A minibinder against a Sphingobium DUF3601 protein

The starting design was a 93-residue minibinder that rested its second and fourth helices against strands and loops of a DUF3601 domain-containing protein from Sphingobium yanoikuyae. All structures and outcomes here were computed, and none was checked by experiment.

Target: MAANRRYMVVSEFVDFDGHVHREGEAWTFLGASYLPYDDGQSLFVSPDGKSEWHIRLQWRPDAQGHILDHFERYVQLEEVG

Starting design: SRAASRSALARYMARLGKLLKKLENFKTPKQFHKLAQPIKRALREIARRFANASRAELLSFLRSIGKKYPLDERNFSNFYKYFKRLLKKRKRQ

This is the structural model for those sequences.
């Protein structure tokens, strides 16, 4: 994912905190970090350029592993080339 | 021997540096996660095999590798904190 680019949710998913990200949700990607201790993936995004959301995912089969393994199926670049 | 141990540590740290360098060009979270697993293993192995090296010495070595192969600051900081935790949790044998 490229910083300061717009992305859109193209398939619904639920994050670690139980928040639902529905098709059509869009935000600017600000950055990401990997958390080796918990096998976690944090996404930092801004829906409006004024607030920042922290989308937490975890590399576990019983959590968000399927989302992270197939991330391009859930989140895609909003810009069309 | 001590010379062999220092030579072994240098080899482990050189390999770690090469692994960290591969993270500079990841395209997807899946690629990052795959590349991160050997890094985690290498950090665990260093912590276990060089239990007699000081915590400060090992952390300084990792920091110097981070300067040579600049990974995104967030990710490097997280690997540094992970290693710091491994060193704190080292079991005495």

The two helices met around the target's Tyr34, with helix 2 extending toward its Trp59 and Phe71, and helix 4 running past its Pro36 and Tyr37. Each replacement below was made in the binder, on the running best, initially this design.

After Lys40Glu/Lys89Gln, the binder showed a large predicted loss in affinity, and no reliable pose emerged. Lys40 had hydrogen-bonded to the target's Tyr34 and Pro36 backbone and formed a salt bridge with its Asp39, whereas Lys89 only grazed its Tyr37. Placing an acid beside Asp39 was the likelier problem.

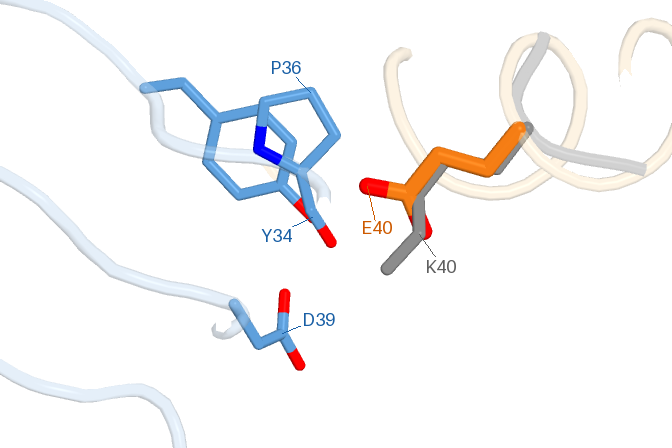
Lys40Glu, overlaid on the earlier pose, near the target's Tyr34, Pro36 and Asp39, with the old side chain gray, the new one orange and target residues blue. Only one of the repeated predictions is pictured each time, with dashes for its possible hydrogen bonds; the text goes by what most predictions agree on, which may be fewer bonds.

Pro29His/Lys40Arg greatly weakened predicted binding and left the binder's placement uncertain. Arginine preserved the charge at position 40, but its broad tip may have fitted poorly. Alternatively, polar histidine may have been unwelcome where Pro29 had touched the target's Phe71.

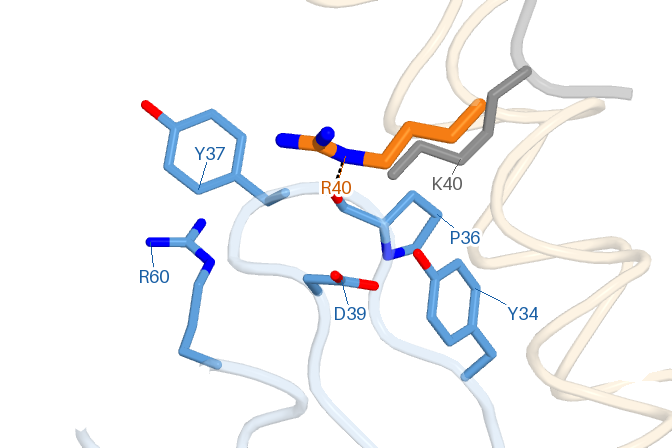
Lys40Arg beside the target's Tyr34, Pro36 and Asp39.

The Ala36Ser/Phe79Thr variant's modelled grip was far looser, with no dependable pose. Both original side chains had rested on the target's Tyr34, and Phe79 also on its Pro36. Two hydroxyl groups and a missing ring probably made a poorer nonpolar surface.

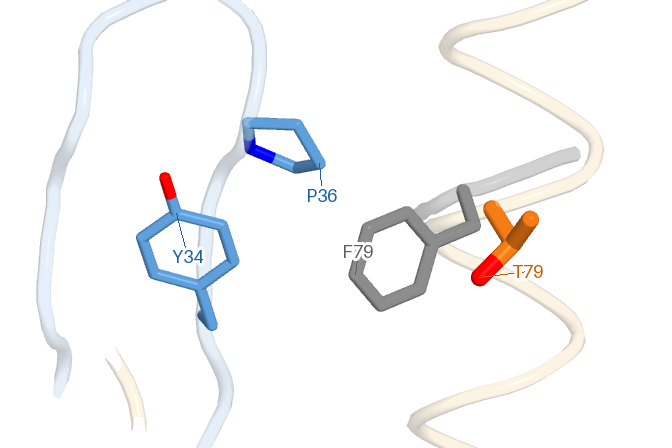
Phe79Thr, overlaid on the earlier pose, near the target's Tyr34 and Pro36.

The Ala36Lys/Asn75Ser pair sharply reduced predicted affinity, and the complex could not be modelled with confidence. Lysine may have crowded the target's Tyr34, while serine may have been too short to repeat Asn75's hydrogen bond to that residue's backbone.

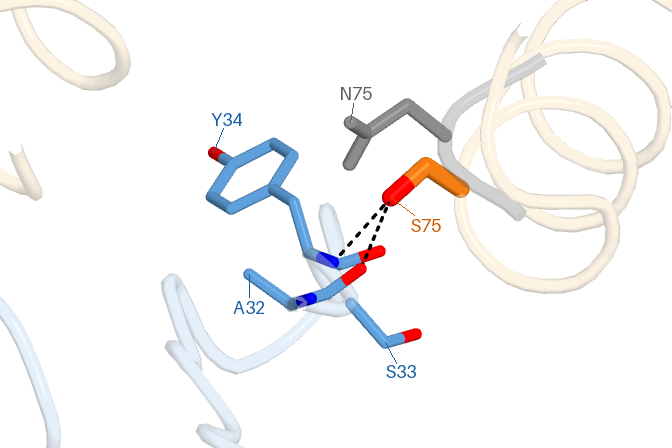
Asn75Ser beside the target's Ala32, Ser33 and Tyr34.

With Asn75Asp/Phe79Ala, computed affinity fell steeply and no clear pose remained. Aspartate lacks asparagine's side-chain hydrogen bond donor, and alanine offered little in place of the ring that had covered the target's Tyr34 and Pro36. Either could have been responsible.

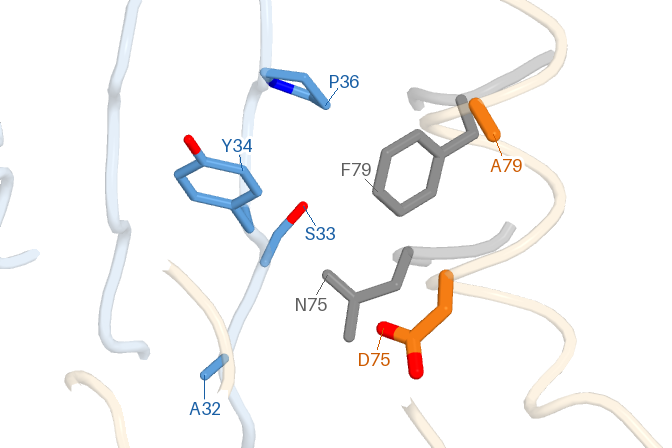
Asn75Asp/Phe79Ala beside the target's Ser33, Tyr34 and Pro36.

Lys40Glu/Tyr82His made predicted binding much weaker, leaving the pose unresolved. This again put an acid near the target's Asp39, and it shrank the ring that had lain against the target's Pro36 and Tyr37. Since glutamate had already featured in a large loss, little could be learned about histidine.

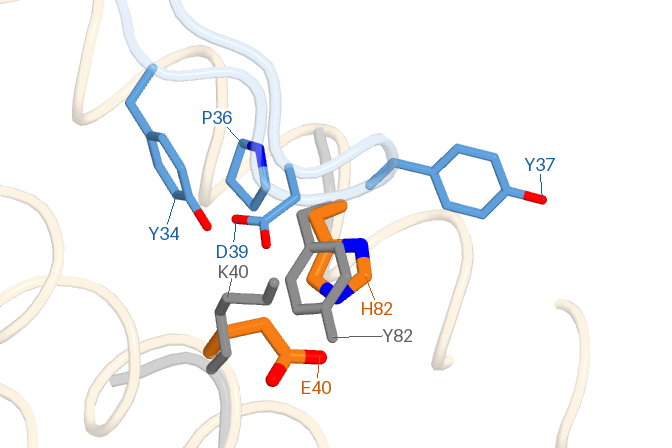
Lys40Glu/Tyr82His, overlaid on the earlier pose, near the target's Pro36, Tyr37 and Asp39.

The Arg74Glu/Asn78Gly variant was predicted to hold far more loosely and had no settled position. Arg74 had leaned on the target's Ser33 and Phe44, and Asn78 had hydrogen-bonded to its Tyr34 backbone. Glycine removed that side chain and may have destabilized helix 4, on top of the charge reversal at position 74.

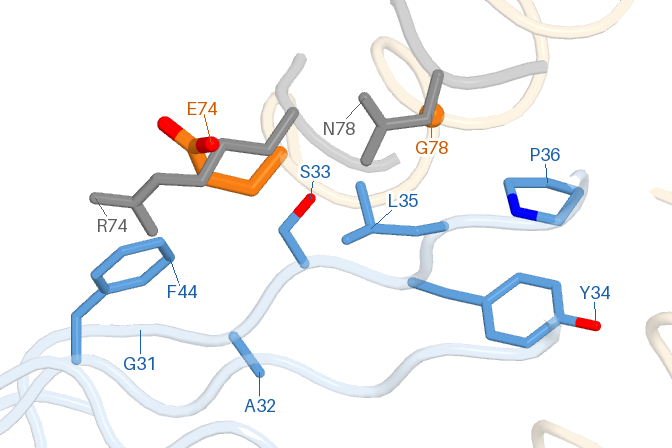
Arg74Glu/Asn78Gly beside the target's Ser33, Tyr34 and Phe44.

The Pro29Leu/Leu71Ile pair greatly enhanced predicted affinity and became the running best. Proline had reached only the target's Phe71, but leucine also met its Gln41 and Leu43, apparently filling a largely hydrophobic patch. The binder's loop residue 71 made no consistent target contact before or after, so Leu29 was the more plausible source of the gain, though it was not tested alone.

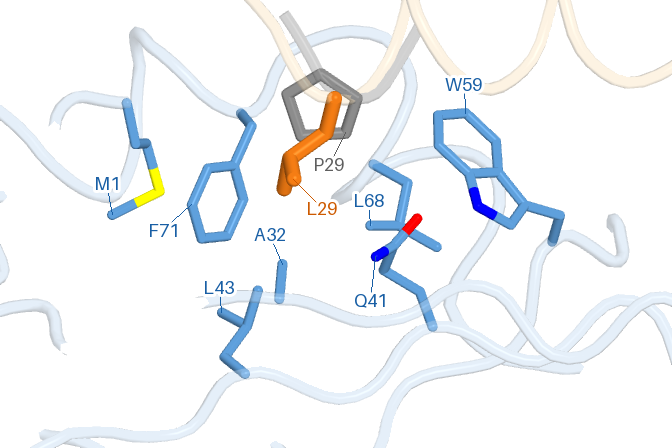
Pro29Leu beside the target's Gln41, Leu43 and Phe71.

After Leu29Gly/Phe79Ser, predicted affinity dropped far below the running best, and no trustworthy pose was found. Both helices gave up a large hydrophobic side chain, presumably uncovering the target's Leu43 and Phe71 at one site and its Tyr34 and Pro36 at the other.

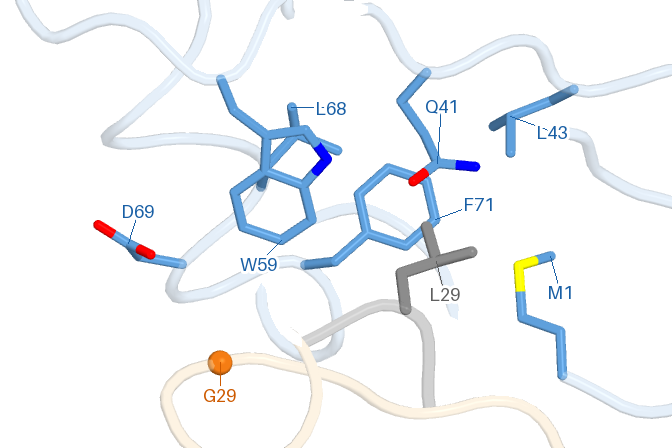
Leu29Gly, overlaid on the earlier pose, near the target's Gln41, Leu43 and Phe71.

His33Arg/Ala36Gly severely weakened computed binding, with no convincing placement. His33 had touched the target's Tyr34 and Trp59 and hydrogen-bonded to its Asp39, a setting that arginine could plausibly suit. Glycine, however, removed Ala36's methyl group from the target's Tyr34 and may have loosened helix 2.

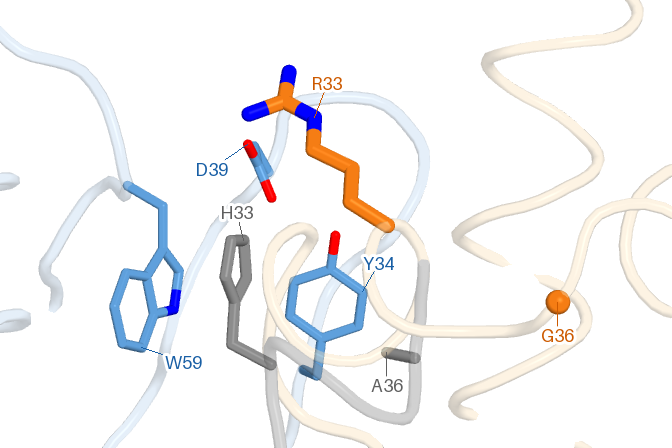
His33Arg/Ala36Gly, overlaid on the earlier pose, near the target's Tyr34, Asp39 and Trp59.

The Arg74Tyr/Phe79Ile variant's predicted hold was much looser, and its pose was uncertain. Tyrosine put a rigid, neutral ring where flexible arginine had met the target's Ser33 and Phe44. Isoleucine kept position 79 hydrophobic but perhaps could not reproduce a flat face against the target's Pro36.

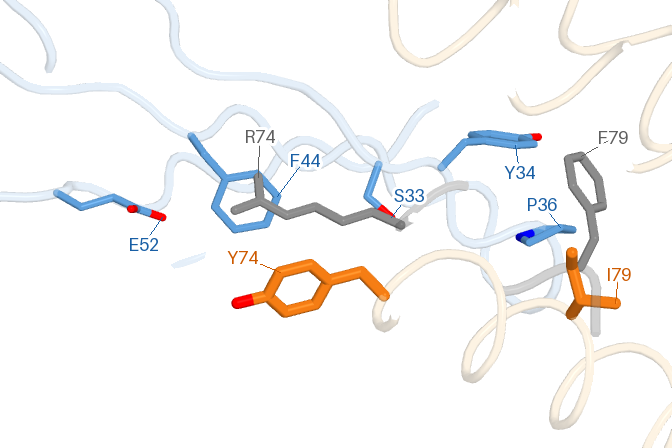
Arg74Tyr/Phe79Ile beside the target's Ser33, Pro36 and Phe44.

The Lys40His/Phe79Leu pair cut modelled affinity heavily and yielded no reliable complex. In the running best, Lys40 no longer had its salt bridge but still hydrogen-bonded to the target's Tyr34 and Pro36 backbone. Histidine may have lacked the reach, and leucine again left position 79 without a ring.

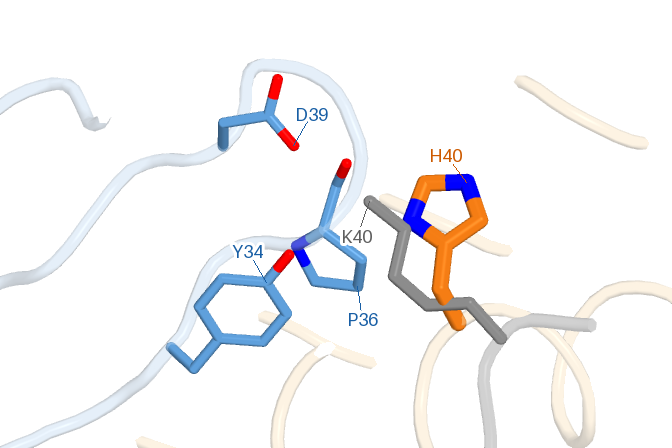
Lys40His beside the target's Tyr34, Pro36 and Asp39.

Following Leu29Ile/Gln37Asn, the binder suffered a large predicted loss in affinity. Ile29 kept leucine's partners and added the target's Met1 and Trp59, while the binder's Asn78 picked up the target's Leu35. The shorter Asn37, however, lost glutamine's hydrogen bond to the target's Tyr34. That loss, or isoleucine's weaker preference for helices, may have mattered, but the contacts did not explain so large a drop.

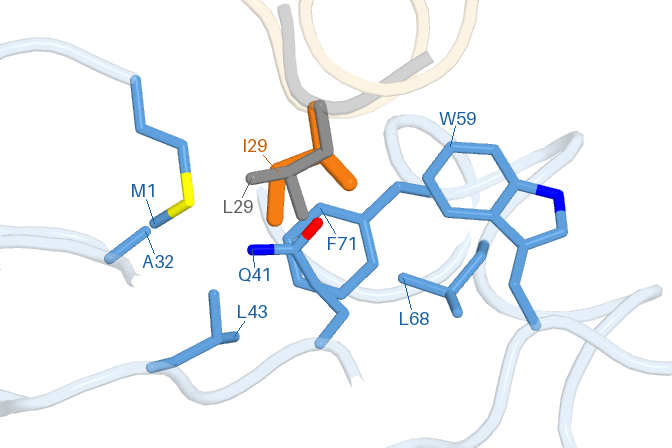
Leu29Ile beside the target's Met1, Gln41, Leu43, Trp59 and Phe71.

Asp72Asn/Arg74Lys weakened predicted binding greatly, and the pose became unreliable. Asp72 had only brushed the target's Ala32, and lysine retained the charge at position 74. Arginine's flat tip may have been needed against the target's Phe44, or Asp72 may have steadied the binder's own loop.

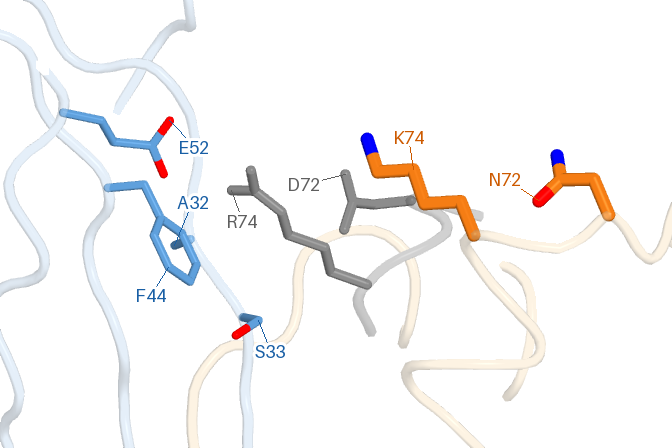
Asp72Asn/Arg74Lys, overlaid on the earlier pose, near the target's Ala32, Ser33 and Phe44.

The Asn78Met/Arg85Met variant's computed grip was far looser than before. Met78 and Met85 still touched the target's Tyr34 and Tyr37, respectively, but the hydrogen bonds to the Tyr34 backbone from both position 78 and the binder's Asn75 disappeared. New packing by the binder's Leu29 and Phe32 apparently could not compensate.

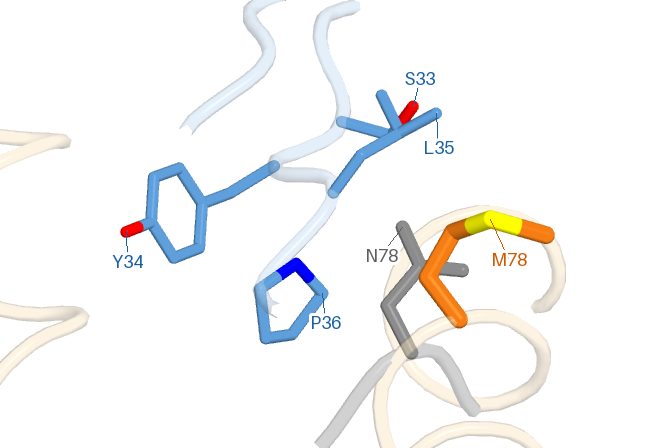
Asn78Met beside the target's Tyr34, Leu35 and Pro36.

The Phe32Tyr/Asn78Ser pair reduced predicted affinity, though less drastically. Tyr32 added contacts with the target's Ala32, Ser33 and Gln41 and a hydrogen bond to its Tyr34 backbone. Ser78 kept its own bond to that backbone but stopped packing against Tyr34. The binder's Lys40 also lost Tyr34, and its Leu29 traded the target's Gln41 for Met1, so the bulkier ring may have displaced its neighbours.

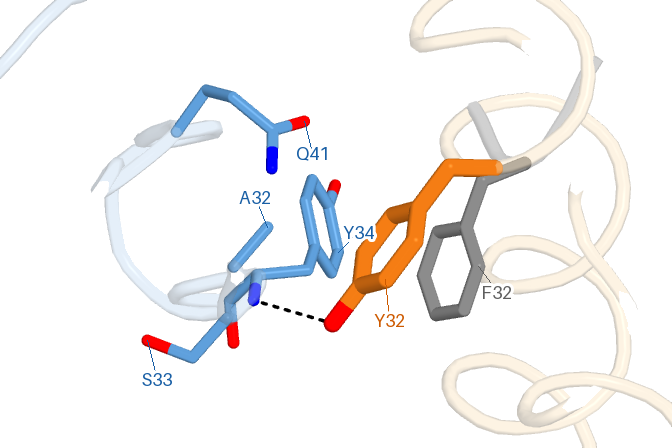
Phe32Tyr beside the target's Ala32, Ser33, Tyr34 and Gln41.

After Phe32Gln/His33Arg, the binder showed a predicted gain in affinity and became the running best. Gln32 left the target's Tyr34 and hydrogen-bonded to its Ala32 backbone and Gln41. Arg33 kept histidine's packing on the target's Tyr34 and Trp59 and formed a salt bridge with its Asp39. The binder's Lys30 gained a bond to the target's Asp69 backbone, while its Lys40 lost contact with Tyr34. Neither replacement was isolated, but the result suggested that the earlier His33Arg/Ala36Gly loss came from the glycine, or that Arg33 needed Gln32 beside it.

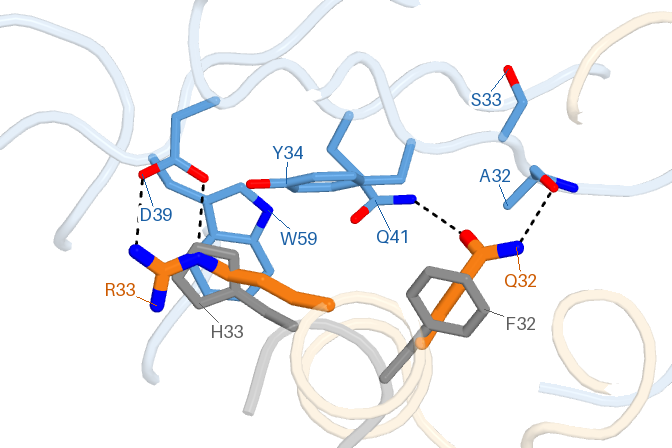
Phe32Gln/His33Arg beside the target's Ala32, Tyr34, Asp39, Gln41 and Trp59.

That variant was the best overall, carrying Pro29Leu/Phe32Gln/His33Arg/Leu71Ile. It had a confidently modelled interface and was predicted to bind far better than the start.

Final design: SRAASRSALARYMARLGKLLKKLENFKTLKQQRKLAQPIKRALREIARRFANASRAELLSFLRSIGKKYPIDERNFSNFYKYFKRLLKKRKRQ

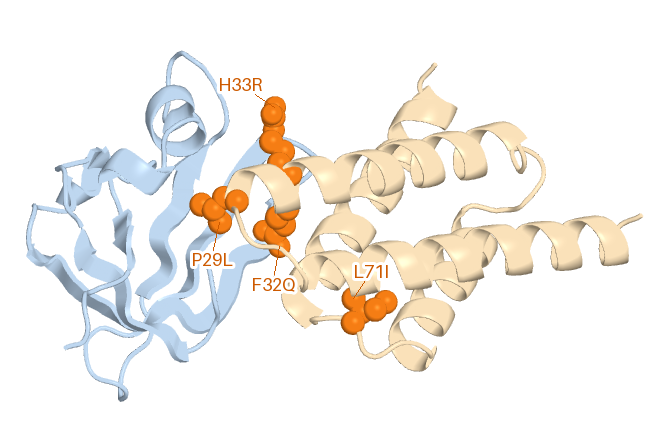
The whole final complex, with the target pale blue, the binder pale orange and side chains that differ from the start as orange spheres.

On the binder's helix 2, the predictions favored leucine at 29 against the target's Leu43 and Phe71, glutamine at 32 for its Ala32 backbone and Gln41, and arginine at 33 for its Trp59 and Asp39. They also favored keeping a small, nonpolar alanine at 36 against the target's Tyr34 and lysine at 40 beside its Pro36.

On helix 4, they favored Asn75 and Asn78 for hydrogen bonds to the target's Tyr34 backbone, with aromatic Phe79 and Tyr82 over its Pro36 and Tyr37. The binder's Arg74 lay against the target's Phe44 and, in the final design, formed a salt bridge with its Glu52.

The predictions disfavored an acid near the target's Asp39, glycine in the contact helices and removal of the ring at binder position 79. Even conservative replacements featured in large predicted losses, and extra contacts were no guarantee of a gain. Because every variant changed two residues, these preferences remained inferences.